Student: The target is a radical SAM protein from Bacillales: MSNYFHYVERLGIEIPVLDVDWEAYPSEVRVEILLRWEQIRGAIPDRIMKLEASIIYKQNQLDREDDFPTSCRLNSEIADLASIINDLHLWFRVNQDLESKTHH

The starting nanobody is: QVQLQESGGGLVQAGGSLRLSCAASGRTFSIYYVGWFRKAPGKEREFVAAINRVIGRTYYADSVKGRFAFSRDNAKNTVYLQMNSLKPEDTAVYYCVALMLYRGGFRSPSNYDYWGQGTQVTVSS

Co-folded model of the target and the binder:
Amino acid sequence: MSNYFHYVERLGIEIPVLDVDWEAYPSEVRVEILLRWEQIRGAIPDRIMKLEASIIYKQNQLDREDDFPTSCRLNSEIADLASIINDLHLWFRVNQDLESKTHH
Amino acid sequence: QVQLQESGGGLVQAGGSLRLSCAASGRTFSIYYVGWFRKAPGKEREFVAAINRVIGRTYYADSVKGRFAFSRDNAKNTVYLQMNSLKPEDTAVYYCVALMLYRGGFRSPSNYDYWGQGTQVTVSS
Repeated sequence: MSNYFHYVERLGIEIPVLDVDWEAYPSEVRVEILLRWEQIRGAIPDRIMKLEASIIYKQNQLDREDDFPTSCRLNSEIADLASIINDLHLWFRVNQDLESKTHH
Repeated sequence: QVQLQESGGGLVQAGGSLRLSCAASGRTFSIYYVGWFRKAPGKEREFVAAINRVIGRTYYADSVKGRFAFSRDNAKNTVYLQMNSLKPEDTAVYYCVALMLYRGGFRSPSNYDYWGQGTQVTVSS
């Protein structure tokens, strides 16, 4: 029942993980999945804002950092956060596309 | 953002084996499904196999179950399709595919964001 979503630690949110094509679910199940996804998706902008704040904090530390290993770590962490933000933007756009699309 | 390069196709006799490779580059950590489709002359693109990278579950078309198997080398961002007990009906161009966004399923070719160039597999009788 609760196995339509899986928490992805890297993203900090649950995402839909469906075993069959969307059309194979009963309509009641599809409504339940869409409602839950809208709740999760609605939290994405706040999650992005927190990650952006973390990037700014780490950039300020990097600007003052003299230790090479620490500078390398900060750079890697900033890059990871930026990639997470990009992925969250992509997932945010999945609101209307849980149903399959036809090619034109 | 993601590039897929297939290799390993060729000519093989019925009953033989072949291993296809798909090397991915770019933002590969964001891939949710990786899979294989095939296209034979005069037929529509057919789902062959897929893996959900979040839960690690593999899926196969009924026509290939028990004969084809996924494997992967995460260090090289490469997936493999081991094809055993090949039949002339398996003759097709095989495409590696990747889906970064969920779009209603993994069996429809229209849901995949990225496609390789394809590799020819020919199975002679």

Tutor: All structures and binding effects here are computed predictions, not measurements.

Student: With residues numbered sequentially along each chain, the first design has binder edits R103W and F106I. R103 grazes target L98 and S100, while F106 rests on D19 and hydrogen-bonds through its backbone to D21. What happens?

Tutor: It scores below the start, which remains the working design. No reliable pose emerges, and neither edit can be singled out.

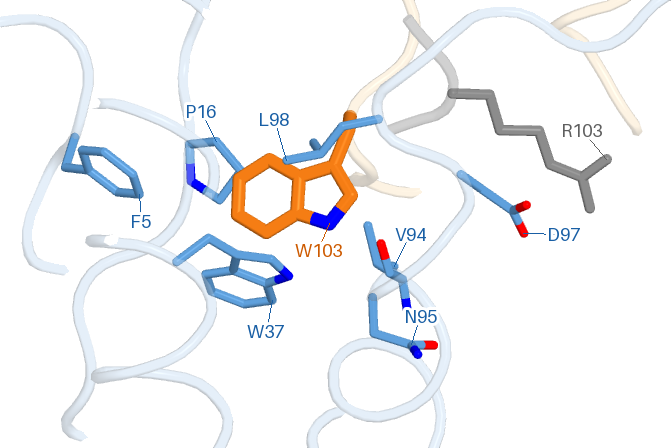
R103W overlaid on the earlier pose near target P16, W37 and V94, with the old side chain gray, the new orange and target residues blue. These views use one predicted model apiece and draw its polar contacts as dashes; the text counts only contacts that most of the models share.

Student: What about Y32F with Y102S? Binder Y32 touches target I15 and W91, and Y102 touches L18, W91 and L98.

Tutor: The pair is predicted to be deleterious. Its placement is uncertain, but serine may be too small to cover that hydrophobic surface.

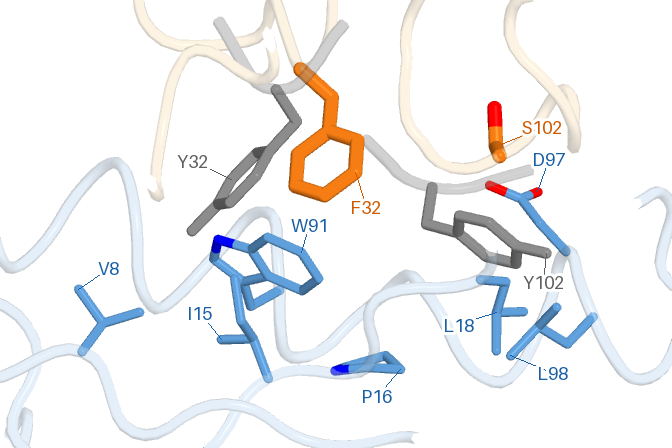
Y32F and Y102S near target I15, L18, W91 and L98.

Student: And F29S with R57V? F29 lies against target R10 and S83, and R57 forms a salt bridge with D19.

Tutor: They are expected to reduce affinity. There is no dependable pose, though losing the aromatic packing or the charge pair could be responsible.

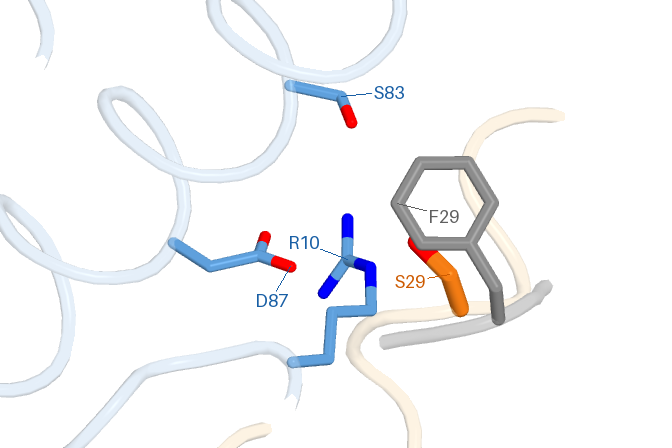
F29S overlaid on the earlier pose beside target R10, S83 and D87.

Student: G104 makes a backbone-to-backbone hydrogen bond with target W22. How does G104N fare?

Tutor: It scores below the start. Without a trustworthy pose, the contacts offer no explanation.

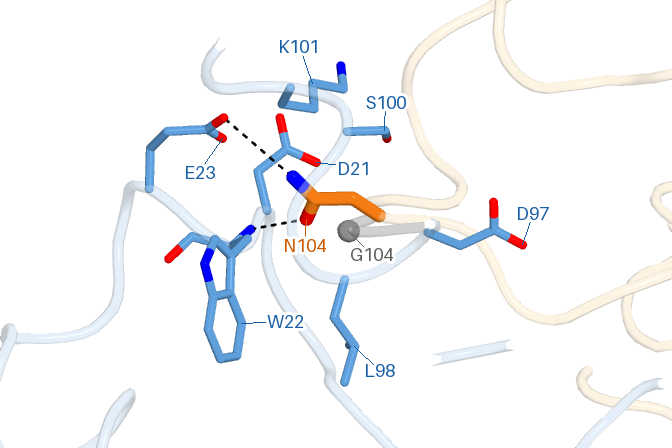
G104N near target D21, W22 and E23.

Student: What if V54D accompanies Y102S? V54 sits on target H6 and V17, and Y102 on L18, W91 and L98.

Tutor: This is predicted to weaken binding, and the pose is unresolved. Burying a charge beside V17 could be costly, but so could shrinking Y102.

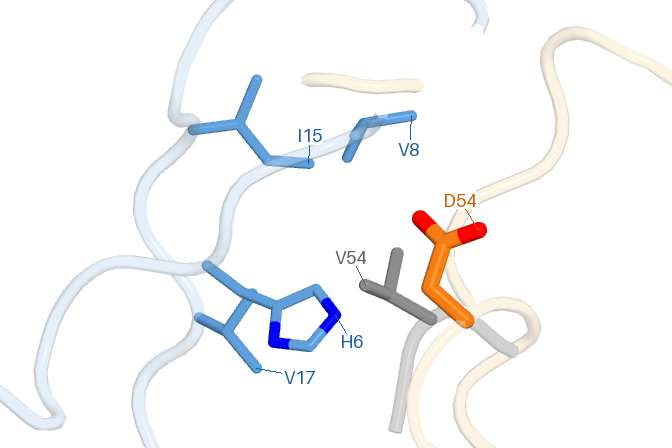
V54D overlaid on the earlier pose among target H6, V8, I15 and V17.

Student: Consider F106P, in CDR3, where phenylalanine touches target D19 and its backbone bonds to D21.

Tutor: It is predicted to be strongly beneficial and becomes the working design. Proline still touches D19. The backbone bond to D21 now comes from binder G105, and Y102 bonds to the backbone of target V20 and W22, while G104 loses its W22 bond. Proline's rigidity may favor a loop shape that positions its neighbors better.

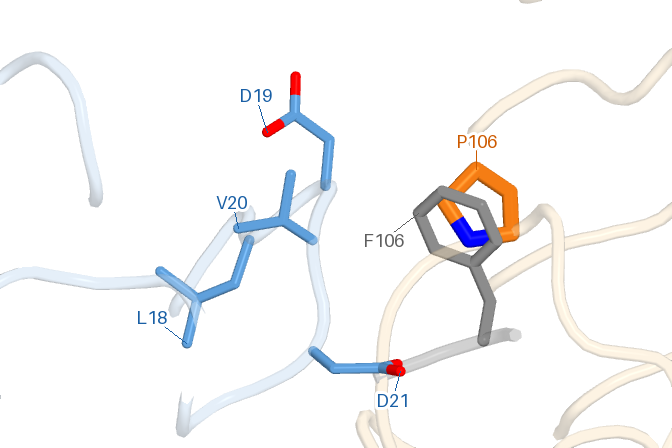
F106P beside target L18, D19, V20 and D21.

Student: What does R57I do, in place of the arginine paired with target D19?

Tutor: It scores far below the working design, with no reliable pose. Isoleucine cannot form a salt bridge, so this single edit suggests that the charge pair matters.

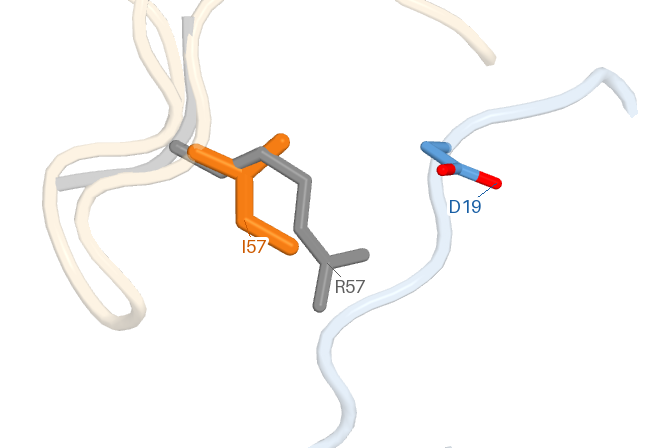
R57I overlaid on the earlier pose beside target D19.

Student: How about Y32Q with G104N? Y32 now bonds to the backbone of target P16 and L18 and touches W91, while G104 only brushes L18, V20 and D21.

Tutor: Together they are expected to enhance affinity, and both are kept. The pose shifts, with Q32 retaining the P16 bond and N104 bonding to the W22 backbone. Binder Y59 gains a hydrogen bond to D19, and Y102 reaches P16 and I33. In exchange, binder R27 and S30 lose their links to D87, and F29 leaves R10. G104N alone scores below the start, so its effect may depend on Q32 or P106.

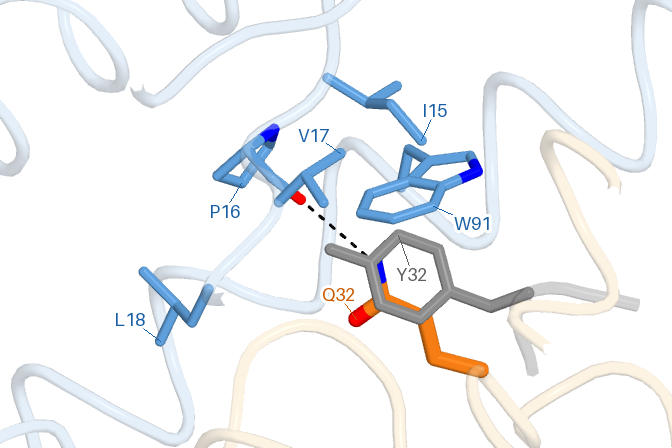
Y32Q near target P16, L18 and W91.

Student: In CDR1, F29 now rests on target L90, which S30 scarcely reaches. What comes of F29N with S30N?

Tutor: This design scores above the working design and replaces it. Both asparagines contact L90, and N29 hydrogen-bonds to D87. Binder L101 also gains L90, while Y102 trades L98 for N95 and Q96. Small amides may suit a helix face with both acidic and nonpolar groups, though neither edit is tested alone.

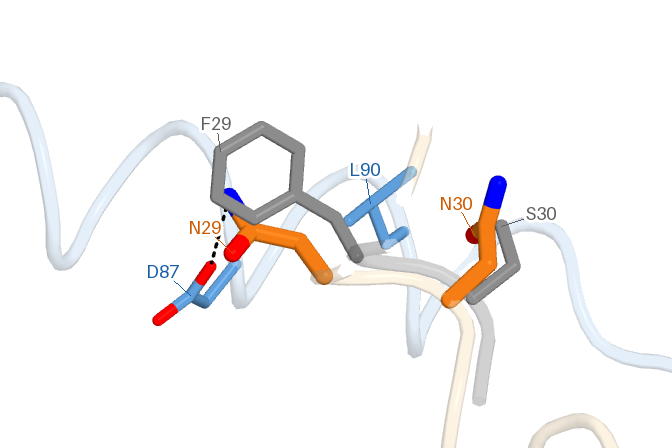
F29N and S30N beside target D87 and L90.

Student: And R103M with N111Y? R103 skims target Q96 and H103, and N111 hydrogen-bonds to D21.

Tutor: They are predicted to weaken binding greatly. In a shifted pose, M103 nestles against P16, W22, L34, W37 and V94, while Y111 touches D21 and bonds to E23. However, Q32 loses its P16 bond, and Y102 loses P16 and I33. The new contacts may displace more valuable ones.

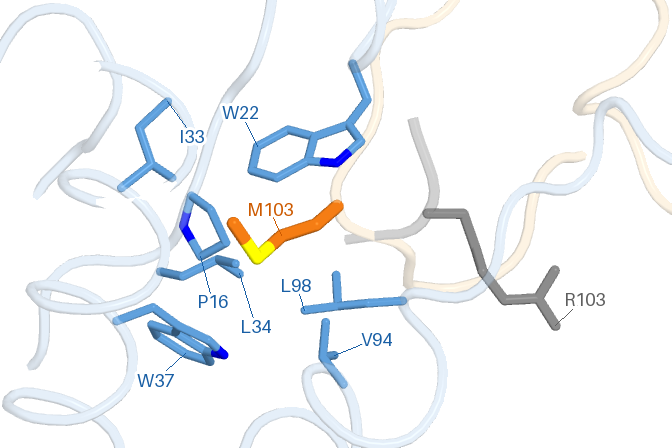
R103M among target P16, W22, L34, W37 and V94.

Student: L101 lies against target L90 and W91. What is the effect of L101R?

Tutor: A large drop in affinity is expected. Arginine keeps both contacts and adds V94, so lost contacts don't explain it. Its charge probably fits poorly on this hydrophobic patch.

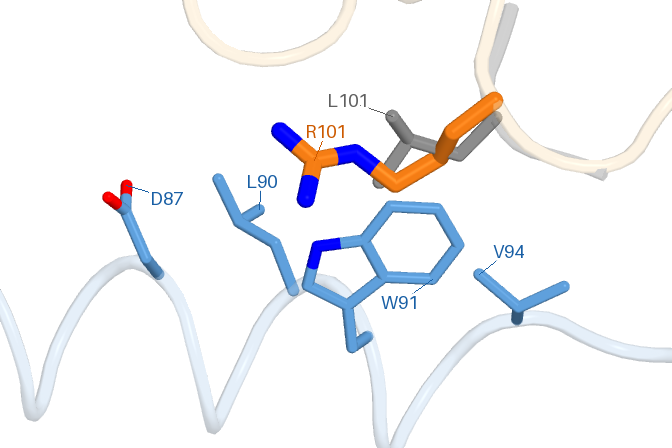
L101R beside target L90, W91 and V94.

Student: What about Y59R with L101I? Y59 touches and hydrogen-bonds to target D19, and L101 covers L90 and W91.

Tutor: The design scores far below the working design and cannot be placed with confidence. Arginine may not reproduce tyrosine's geometry, or isoleucine's branching may spoil the fit.

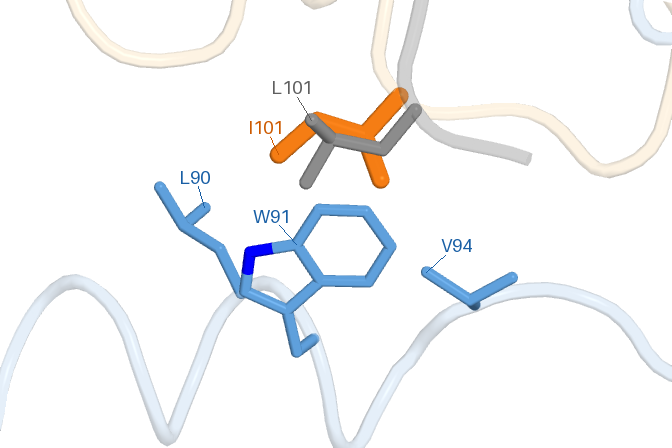
L101I near target L90, W91 and V94.

Student: Y102 now contacts target P16, L18, I33, W37, V94, N95 and Q96. How does Y102V do?

Tutor: It is predicted to be deleterious. Valine touches P16, W91, V94 and L98, and binder V54 picks up W91. The shorter side chain no longer reaches L18, I33 or W37, so it probably underfills the pocket.

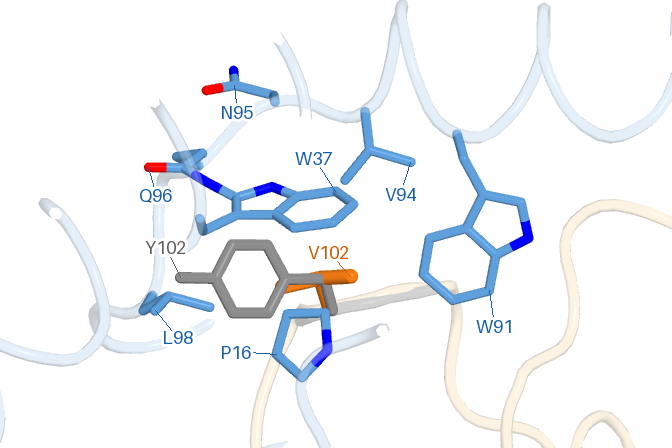
Y102V among target P16, W37, W91, V94 and L98.

Student: Take N29R with S108N. N29 bonds to target D87 and touches L90, while S108 bonds to D21.

Tutor: These are expected to reduce affinity sharply. R29 forms a salt bridge with D87 and keeps L90, and N108 still bonds to D21. Yet Q32 and Y33 lose their bonds to the backbone of target P16 and L18, and Y102 loses I33. Those losses may outweigh the new charge pair.

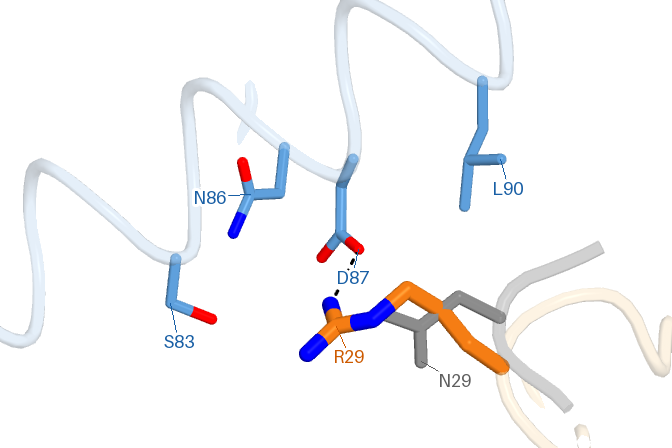
N29R beside target D87 and L90.

Student: What does L101P do, where leucine rests against target L90 and W91?

Tutor: It is predicted to weaken binding markedly, and no dependable pose emerges. Proline may cover that hydrophobic patch less well than leucine, or it may distort this part of CDR3.

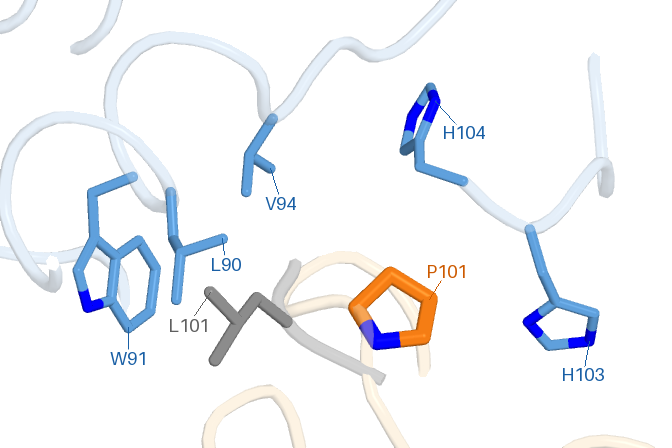
L101P near target L90, W91 and V94.

Student: What of Q32Y with R103Q? Q32 bonds to the backbone of target P16, and R103 lightly touches Q96 and H103.

Tutor: The pair is predicted to be strongly deleterious, with no settled pose. Tyrosine may no longer fit the shifted interface, but R103Q could also contribute.

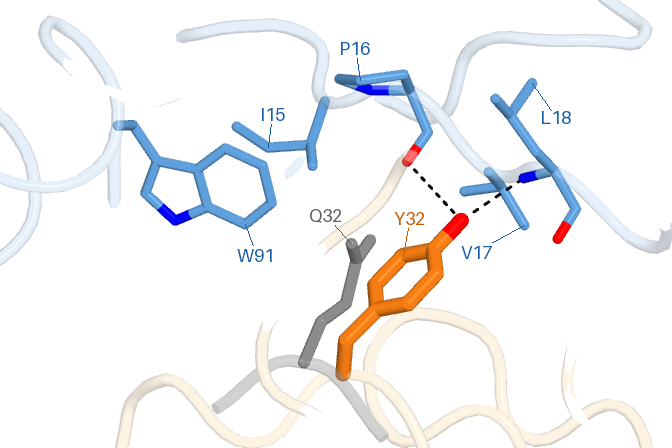
Q32Y near target P16, L18 and W91.

Student: And Y33W with G105D? Y33 bonds to the backbone of target L18, and G105 grazes L18, V20 and D21.

Tutor: They score far below the working design. The pose is uncertain, but tryptophan lacks tyrosine's hydroxyl, and aspartate could be repelled by target D19 and D21.

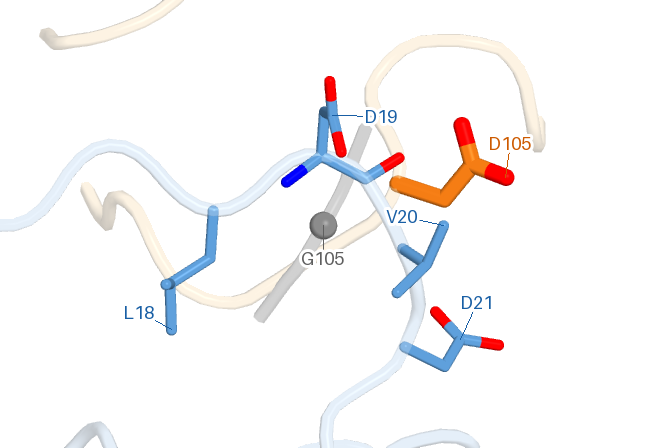
G105D near target L18, D19, V20 and D21.

Student: P106 rests on target D19. What follows from P106Y?

Tutor: Binding is predicted to weaken greatly. No reliable pose emerges, but the result fits the idea that proline shapes this loop in a way aromatic residues do not.

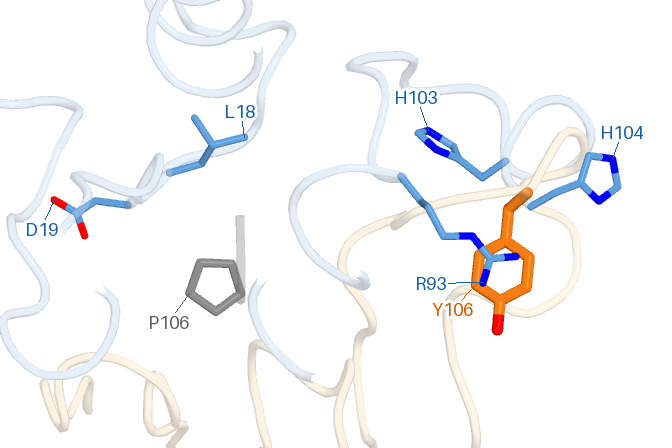
P106Y overlaid on the earlier pose near target L18, D19 and R93.

Student: How about Y59F with L101E? Y59 bonds to target D19, and L101 sits on L90 and W91.

Tutor: This design is expected to reduce affinity substantially. F59 touches D19 without the hydrogen bond, and E101 leaves its patch, only brushing N95 and L98. Binder R103 and G105 gain backbone bonds to W22 and D21, but Q32 loses its P16 bond and Y102 loses I33 and Q96. Both the missing hydroxyl and the added charge plausibly hurt.

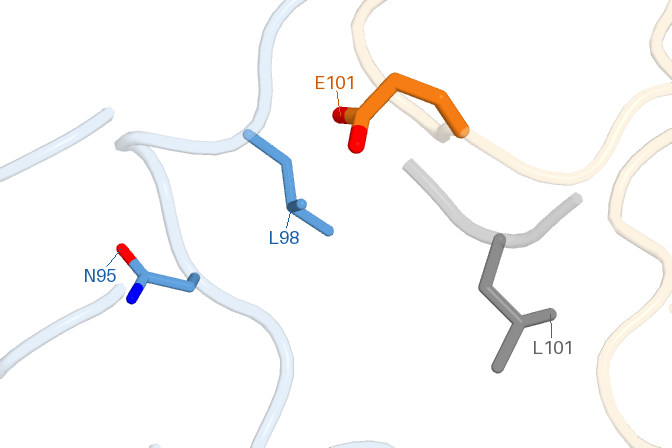
L101E near target N95 and L98, with the old binder overlaid on the new pose.

Student: Which design is best overall?

Tutor: The working design, carrying F29N, S30N, Y32Q, G104N and F106P, scores far above the start and has a confidently predicted interface. Its sequence is: QVQLQESGGGLVQAGGSLRLSCAASGRTNNIQYVGWFRKAPGKEREFVAAINRVIGRTYYADSVKGRFAFSRDNAKNTVYLQMNSLKPEDTAVYYCVALMLYRNGPRSPSNYDYWGQGTQVTVSS

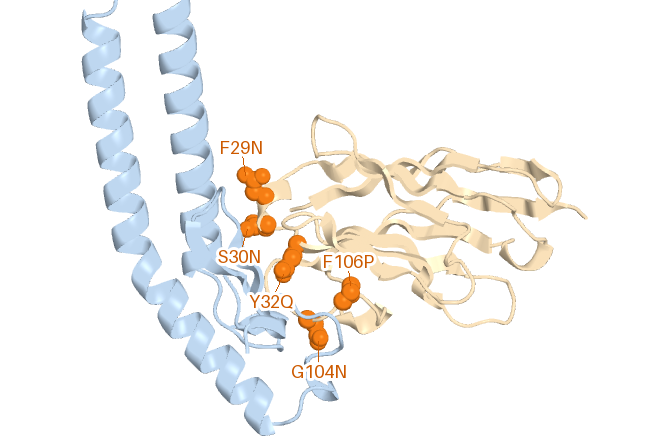
The whole final complex, with the target pale blue, the binder pale orange and side chains that differ from the start as orange spheres.

Student: What does this target want from a binder?

Tutor: The predictions favor leucine at binder position 101 against target L90 and W91, and a large aromatic, tyrosine, at 102 reaching P16, I33 and W37. Target D19 is best met by binder R57 and Y59, with proline at 106, while S108 and N111 hydrogen-bond to target D21. Binder Q32, Y33 and N104 offer polar groups to the target's backbone, and small amides at 29 and 30 suit the helix around D87 and L90.

They disfavor charge or proline at 101, a small residue at 102, a nonpolar one at 57 and aromatics at 106. They also argue against larger side chains that add contacts at the expense of the backbone bonds and Y102's packing.